# Nanobody binding to a DUF7665 domain-containing protein

The target was a DUF7665 domain-containing protein from Alphaproteobacteria.

Target sequence: MGDPLAARPDEIALRRDLAAGRFRLGVATGRWRLESIAFPHAVASVIAADGIAYGLRFECSDYPRTAVTASPWDVERDQPLAPAMWPKGTSRIPLAFNPQWKNGTCLYLPCDRVSIQGHDPWRTKHPHLLWEPSKGICKYLAIVHELLNSGEYGGRRAVAA

Starting nanobody, numbered sequentially along the chain: QVQLVESGGALVQPGGSLRLSCAASGRTVSDLHMRWYRQAPGKEREWVAYILPDTDIILYEDSVKGRFTISRDDARNTVYLQMNSLKPEDTAVYYCAASEGPFVSDPDYWGQGTQVTVSS

A model of the two together, with the target as the first chain:
Amino acid sequence: MGDPLAARPDEIALRRDLAAGRFRLGVATGRWRLESIAFPHAVASVIAADGIAYGLRFECSDYPRTAVTASPWDVERDQPLAPAMWPKGTSRIPLAFNPQWKNGTCLYLPCDRVSIQGHDPWRTKHPHLLWEPSKGICKYLAIVHELLNSGEYGGRRAVAA
Amino acid sequence: QVQLVESGGALVQPGGSLRLSCAASGRTVSDLHMRWYRQAPGKEREWVAYILPDTDIILYEDSVKGRFTISRDDARNTVYLQMNSLKPEDTAVYYCAASEGPFVSDPDYWGQGTQVTVSS
Repeated sequence: MGDPLAARPDEIALRRDLAAGRFRLGVATGRWRLESIAFPHAVASVIAADGIAYGLRFECSDYPRTAVTASPWDVERDQPLAPAMWPKGTSRIPLAFNPQWKNGTCLYLPCDRVSIQGHDPWRTKHPHLLWEPSKGICKYLAIVHELLNSGEYGGRRAVAA
Repeated sequence: QVQLVESGGALVQPGGSLRLSCAASGRTVSDLHMRWYRQAPGKEREWVAYILPDTDIILYEDSVKGRFTISRDDARNTVYLQMNSLKPEDTAVYYCAASEGPFVSDPDYWGQGTQVTVSS
């Protein structure tokens, strides 16, 4: 960490993935976009079936060996997304996007660094949803994109149910 | 190895109430992702309610929110579905289901189902 202009290995790896073809293909096909990067944080938005962009704020320390953790983010105000604005839907949507889980500070997903803790059975039951260092943040984004473009997704709740 | 047995299905008038039970054996209900599904005649099976094992977080399908309540009794190793303000469209076979993880389209264990009929 000597030179303040020199990027750390984890920051270099994250910036490399965000510039690589897998991430860029997602941008080109309208699945997600990068909003900002201020390491160890990055904000990206995932585009849902109805065209709504949902910001996610990632904490990326020790990337990519260590999984990221992400929370819904209000990109315009640069603050946590109000629970009323979280994605809603059936089954997997309220499960993954649950404002009561860890006080809304992470998604309830096997790929999430915080949520996988204490859920060892998920490693054998949902191997396809686990963090993979070789795919990095794009795997997390792809899982969220698939959820928000599934038949279970029911839009953004602007007011009460 | 895990066995689930539903009970409590009945014929009930619109506006009535009914409590379904799901007795589990072979595993503790607090260790499993317990769910209720239902299947109306000629329709696909649909998710109704879900109780998470680790936080008591409870999720409902929109059409039953405020009318149905899922609960868990660890001492009896049983999950319940309290159904209030029943409507004819709630008529279905109700299934208890369980899985080892939260993100499944096809739970690992299923009960045989219990018939609920809401009719005048």

All structures and outcomes here were computed, and binding was never measured.

## The CDR2 edge and neighboring loops

The first variant combined D54E in CDR2 with P102L in CDR3. Binder D54 had hydrogen-bonded to target Y108 and H119, while P102 lay against target Y108, W122 and H126. The pair weakened predicted affinity, and the starting design remained the reference. No reliable pose emerged, so crowding by the larger side chains was only a possible explanation.

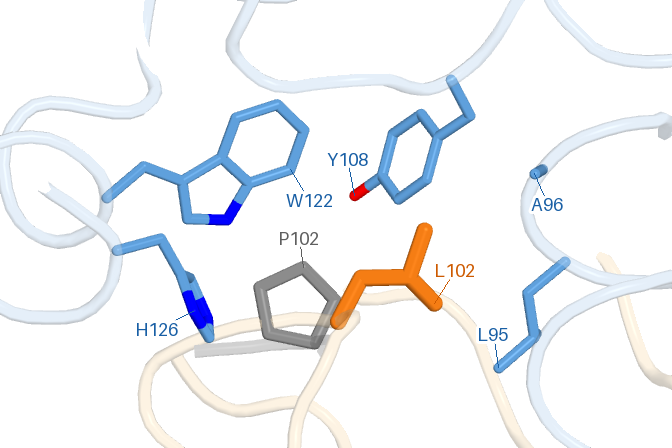
P102L near target Y108, W122 and H126, with the old side chain in gray, the new one in orange and target residues in blue. Only one of the repeated predictions is pictured each time, with dashes for its possible hydrogen bonds; the text goes by what most predictions agree on, which may be fewer bonds.

The next variant carried H33N, D54G and S105A. Binder H33 had grazed target Y108 and W122, D54 had bonded to target Y108 and H119, and S105 had no stable partner. When these were modeled, the complex was greatly stabilized, and the variant became the reference. N33 and G54 made no lasting contact, but A105 met target E152, and binder Y37 and Y50 gained hydrogen bonds to target S91. Binder E100 stopped packing against target K125. Smaller side chains may have let the nanobody settle toward S91, though no single mutation could be credited.

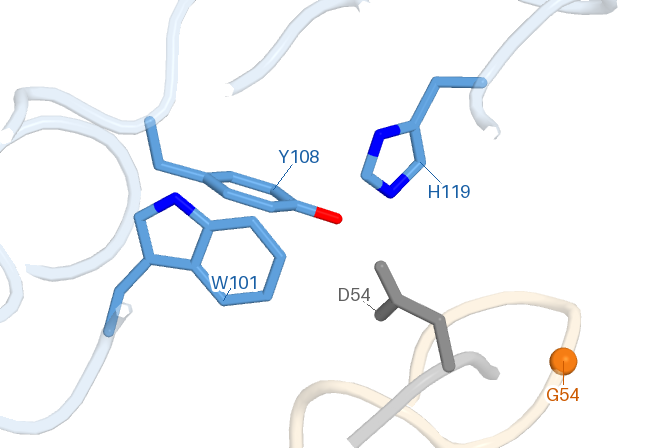
D54G beside target W101, Y108 and H119.

L52P and I58A both altered CDR2, where L52 had rested on target L95 and Y108 and I58 had no consistent contact. Taken together, they appeared to disfavor binding strongly in the model and were dropped. The nanobody could not be placed with confidence. Proline restricts the backbone and alanine removes bulk, so either might have reshaped CDR2.

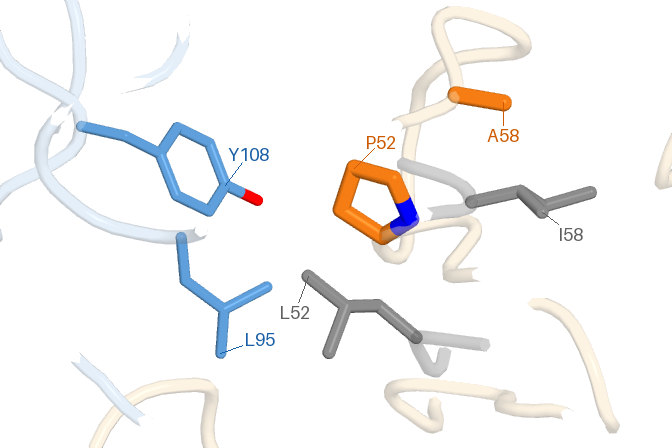
L52P and I58A with target L95 and Y108.

D56N, F103S and V104L were tried together. Binder F103 had nestled among target L95, Y108, L109, P110, W122, H126 and L129, with a backbone hydrogen bond to H126. Binder D56 had no steady partner, and V104 only brushed target R92, H126 and E152. On this prediction, the set would make binding much weaker. No dependable pose remained, probably because serine could not fill the largely hydrophobic pocket around the phenyl ring.

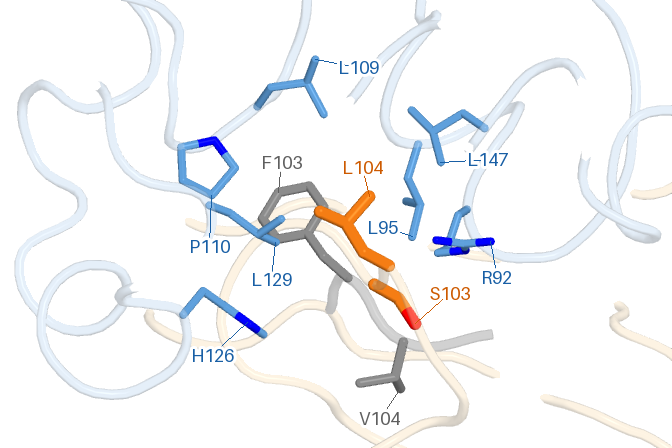
F103S and V104L among target R92, L95, L109, P110, H126 and L129.

L52P was then paired with R27Q in CDR1. Binder R27 had sat near the like-charged target K125, and L52 against target L95 and Y108. This pair improved predicted affinity and became the reference. Neither new residue held a target contact, and binder Y50 lost its hold on target S91. Relief of charge repulsion was one possible reason. Proline was evidently tolerable at position 52 here, which cast suspicion on I58A in the earlier pairing.

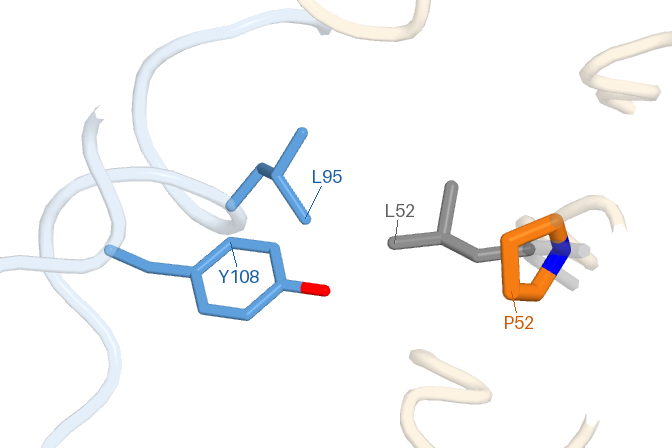
L52P next to target L95 and Y108.

## The hydrophobic patch under CDR2 and CDR3

I57Y and P102K changed two residues facing aromatic side chains: binder I57 had touched target W101 and Y108, and P102 target W122 and H126. When the pair was modeled, the complex was severely destabilized. With no trustworthy pose, the cause stayed open, though a long, charged lysine may have suited this surface less well than compact proline.

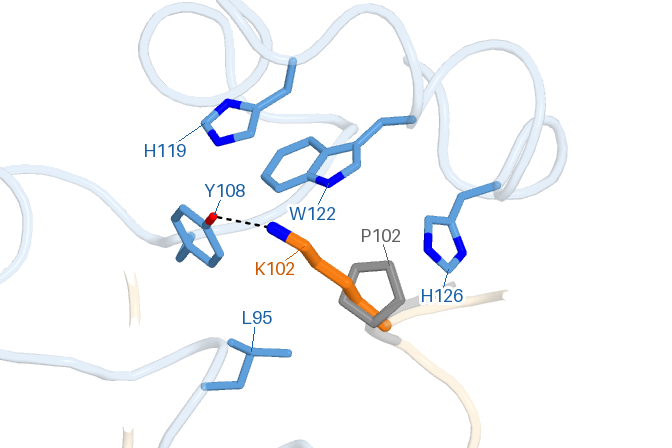
P102K with target L95, Y108, H119, W122 and H126.

L59Y came with F103E. Binder L59 had covered target P94 and L95, next to the pocket holding F103. As a pair, the mutations appeared to disfavor predicted binding heavily, and the model found no convincing arrangement. Burying a carboxylate among leucines was the likeliest cost, although the larger tyrosine could have contributed.

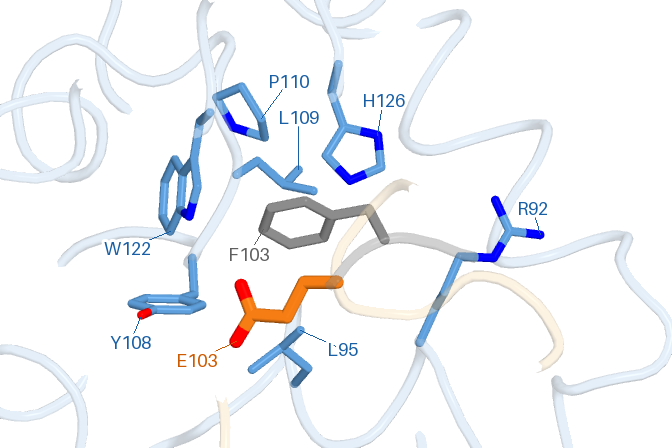
F103E laid onto the earlier design's pose, among target L95, Y108, L109, P110, W122 and H126.

Another variant combined D56Y, E100R and P102S. In the reference, binder D56 skimmed target W101 and Y108, E100 formed a salt bridge with target K125, and P102 leaned on target W122 and H126. On this prediction, the three would make binding far weaker. No pose was reliable. Arginine would have faced a like charge in K125, and serine may have loosened the loop.

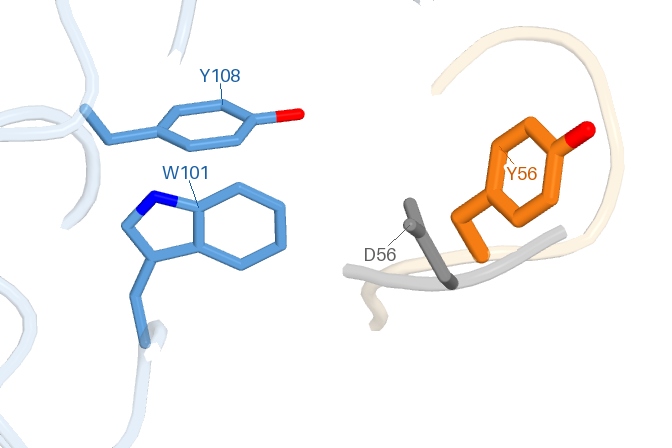
D56Y superimposed on the earlier design's pose, beside target W101 and Y108.

I58A was next combined with the reversion A105S. Binder I58 had no regular contact, and A105 lightly touched target S91, R92 and E152. The pair sharply weakened predicted affinity and left the placement uncertain. Such sparse contacts did not explain the loss. Both variants containing I58A had fared badly, suggesting a role for isoleucine in supporting CDR2, but it was never tested alone.

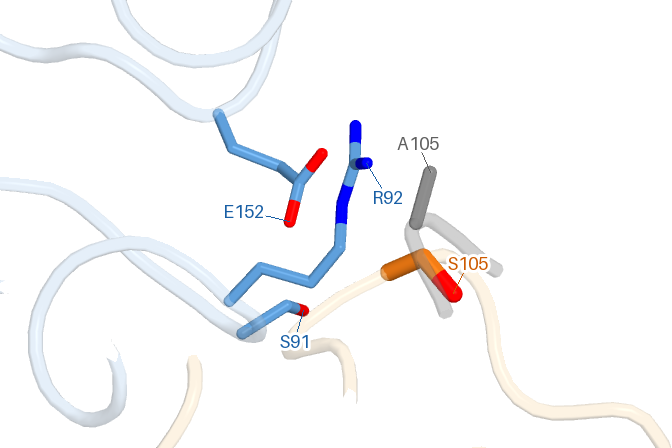
A105S overlaid on the earlier design's pose, near target S91, R92 and E152.

## CDR3 along target W122, K125 and H126

G101L and V104T flanked the tip of CDR3. Binder G101 had just reached target K125 and H126, and V104 had brushed target S91, R92, H126 and E152. When they were modeled, the complex was strongly destabilized. L101 packed against target K125 and H126, while T104 grazed only target S91 and R92. Binder E100 lost its salt bridge and P102 its contact with target W122, so the added bulk may have displaced more useful interactions.

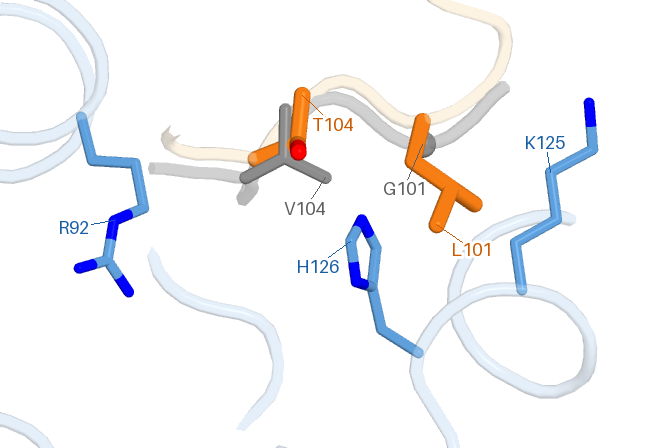
G101L and V104T with target R92, K125 and H126.

E100Q and V104E moved a negative charge along the loop, from the salt bridge with target K125 to a position in light contact with target S91, R92, H126 and E152. Taken jointly, they appeared to disfavor modeled binding by a wide margin. Q100 scarcely reached K125, E104 made no salt bridge with R92, and binder Y37 lost its hydrogen bond to target S91. The relocated charge apparently could not replace the original ion pair.

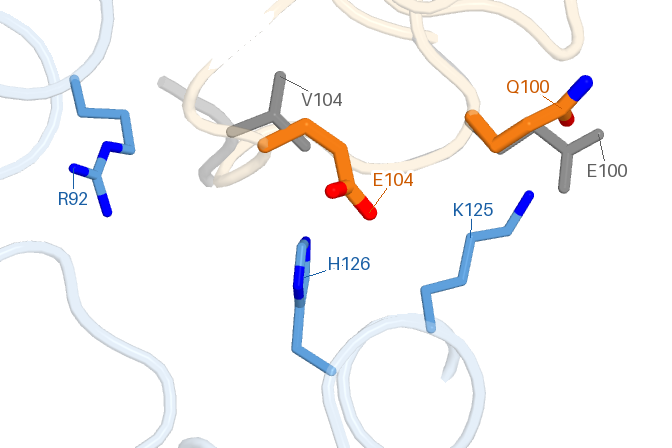
E100Q and V104E near target R92, K125 and H126.

F103S was also tried with I57L. Binder I57 had lain against target W101 and Y108, while F103 filled its pocket. On this prediction, the pair would make binding much weaker. As with the earlier serine variant, no credible pose was found. The shared loss of the ring was the simplest explanation, though a cost from I57L was not excluded.

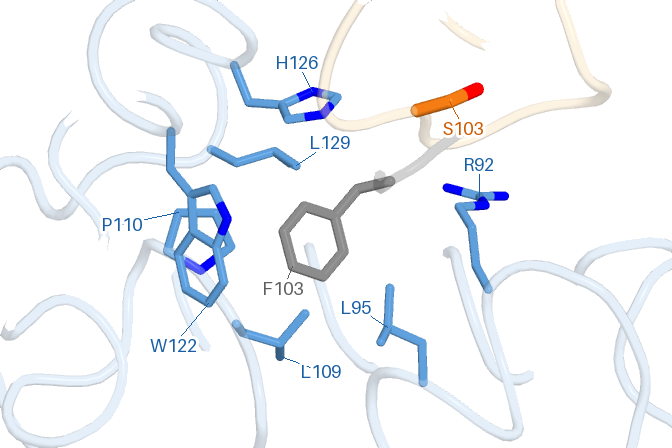
F103S placed on the earlier design's pose, among target L95, L109, P110, W122, H126 and L129.

P102M and V104T replaced the proline resting on target W122 and H126 and the valine skirting target S91, R92, H126 and E152. They greatly weakened computed affinity. M102 nevertheless packed against target L95, Y108 and W122 and made a backbone hydrogen bond to H126, while T104 kept only a faint contact with target R92. These contacts did not account for the loss, which might have reflected a more flexible loop or the polar threonine.

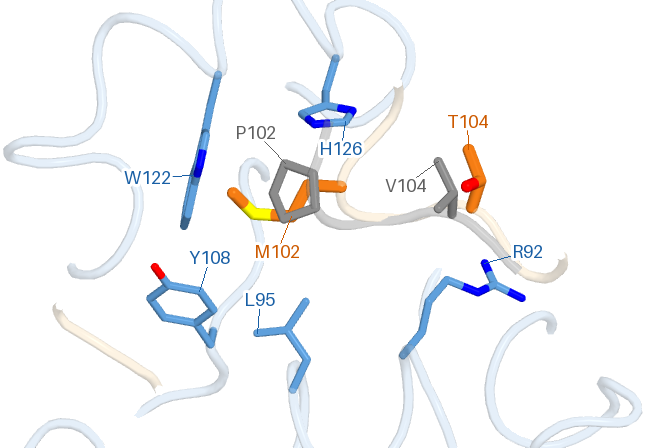
P102M and V104T with target R92, L95, Y108, W122 and H126.

G101L and P102L put leucines where binder G101 had grazed target K125 and H126 and P102 had met target W122 and H126. When both were modeled, the complex was greatly destabilized. Between them, the leucines covered those residues and target L95, and L102 made a backbone hydrogen bond to H126. Binder L59 also gained target N98, and A105 target E152, but the E100 salt bridge vanished, as it had before with G101L. Extra packing seemingly did not repay the loss of that bridge and the proline.

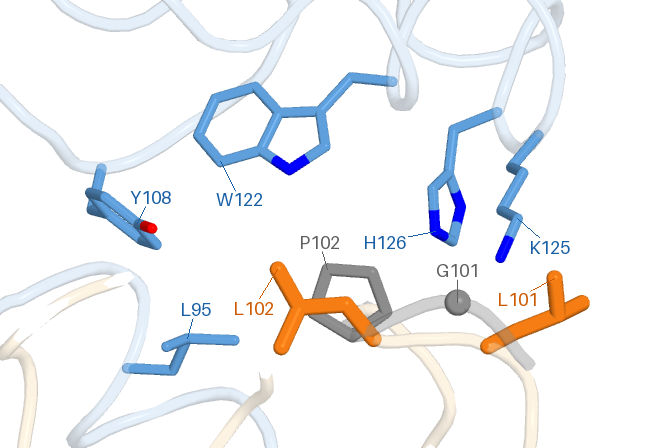
G101L and P102L beside target L95, Y108, W122, K125 and H126.

P102E with V104T again changed the proline on target W122 and H126 and the valine near target R92. Together they appeared to disfavor predicted binding strongly. E102 formed a salt bridge with target K125 and hydrogen bonds with H126, and T104 stayed peripheral. However, binder E100 lost its own bridge, and F103 lost its backbone bond to target H126. The new glutamate may have competed with existing interactions instead of adding to them.

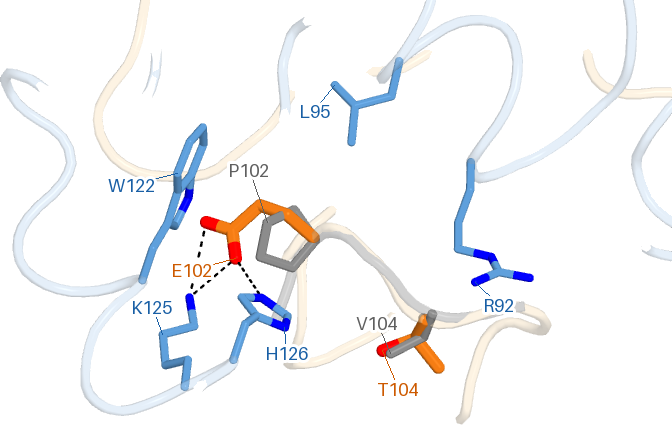
P102E and V104T near target R92, W122, K125 and H126.

## The rim and the central pocket

D56K, I57T and A105Q altered the rim. Binder I57 had packed against target W101 and Y108, which D56 only skimmed, and A105 had brushed target S91, R92 and E152. On this prediction, the set would make binding weaker, so the reference was kept. K56 had no stable contact, T57 only grazed target N98, W101 and Y108, and Q105 lay against target E152. Reduced hydrophobic packing at position 57 plausibly outweighed that gain.

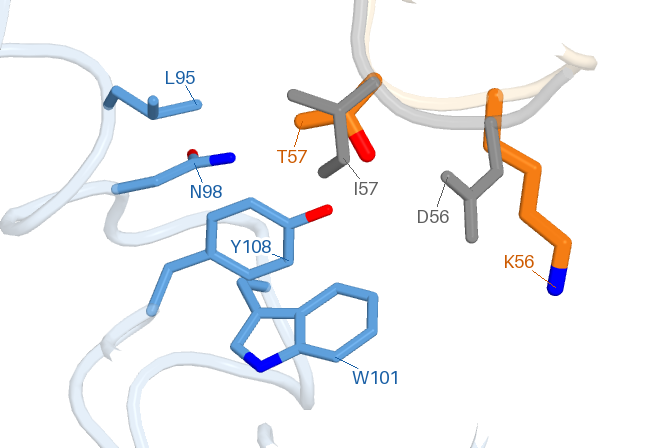
D56K and I57T with target L95, N98, W101 and Y108.

The reversion Q27R was combined with P53S, at two binder positions that had no steady target contact. The pair greatly improved predicted affinity and became the reference. S53 had no lasting contact either, and R27 again lay near target K125. Binder R35 replaced Y37 in hydrogen-bonding to target S91, and binder W47 and Y50 closed onto S91 too, while Y50 left target L95 and I57 left target W101. Replacing the second of two consecutive prolines may have let CDR2 reseat. The return of arginine suggested that its repulsion was no major obstacle.

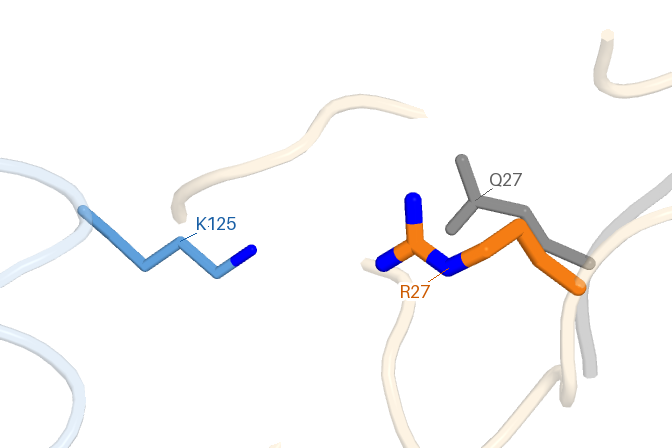
Q27R near target K125.

I57D, L59I and F103W all bordered target L95. Binder I57 had contacted target L95 and Y108, L59 had covered target P94 and L95, and F103 had occupied the pocket. When the three were modeled, the complex was severely destabilized, and the reference stood. No reliable pose was obtained. Tryptophan may have been too large, but a charge at position 57 or altered branching at 59 could also have been responsible.

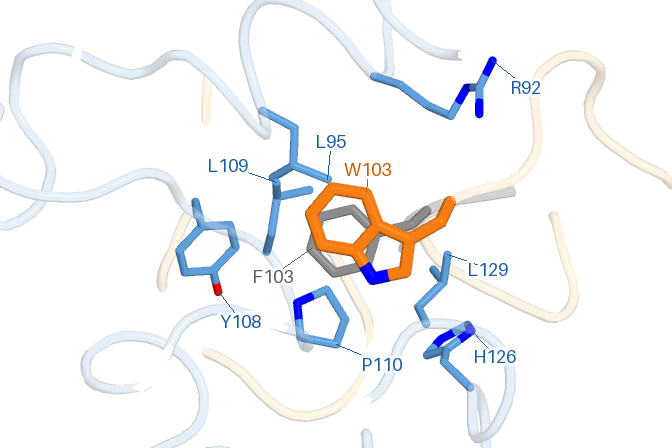
F103W among target L95, Y108, L109, P110, H126 and L129.

## The whole interface

The best design carried H33N, L52P, P53S, D54G and S105A. It was predicted to bind far better than the start, with a confidently modeled interface.

Final sequence: QVQLVESGGALVQPGGSLRLSCAASGRTVSDLNMRWYRQAPGKEREWVAYIPSGTDIILYEDSVKGRFTISRDDARNTVYLQMNSLKPEDTAVYYCAASEGPFVADPDYWGQGTQVTVSS

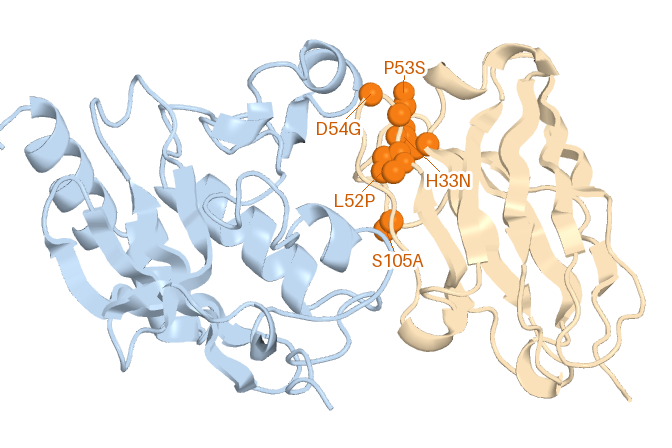
The final complex, with the target in pale blue, the binder in pale orange and side chains that differ from the start as orange spheres.

The predictions favored a CDR3 with phenylalanine at 103 in the target's hydrophobic pocket, proline at 102 against target W122 and H126, glycine at 101, and glutamate at 100 paired with target K125. Beside it, they favored aliphatic I57 and L59 over target P94, L95 and Y108, with binder T55 hydrogen-bonding to Y108. Binder R35 supplied a hydrogen bond to target S91, and W47 and Y50 supplied aromatic packing there.

Predicted gains came from combinations of peripheral changes, each including a mutation within binder positions 52 to 54. The predictions argued against variants that replaced P102 or F103, added bulk at 101, removed the negative charge at 100, made 57 or 104 polar, or trimmed I58, though each change was seen only alongside others. Additional contacts brought no predicted benefit when they came at the expense of the existing CDR3 interactions.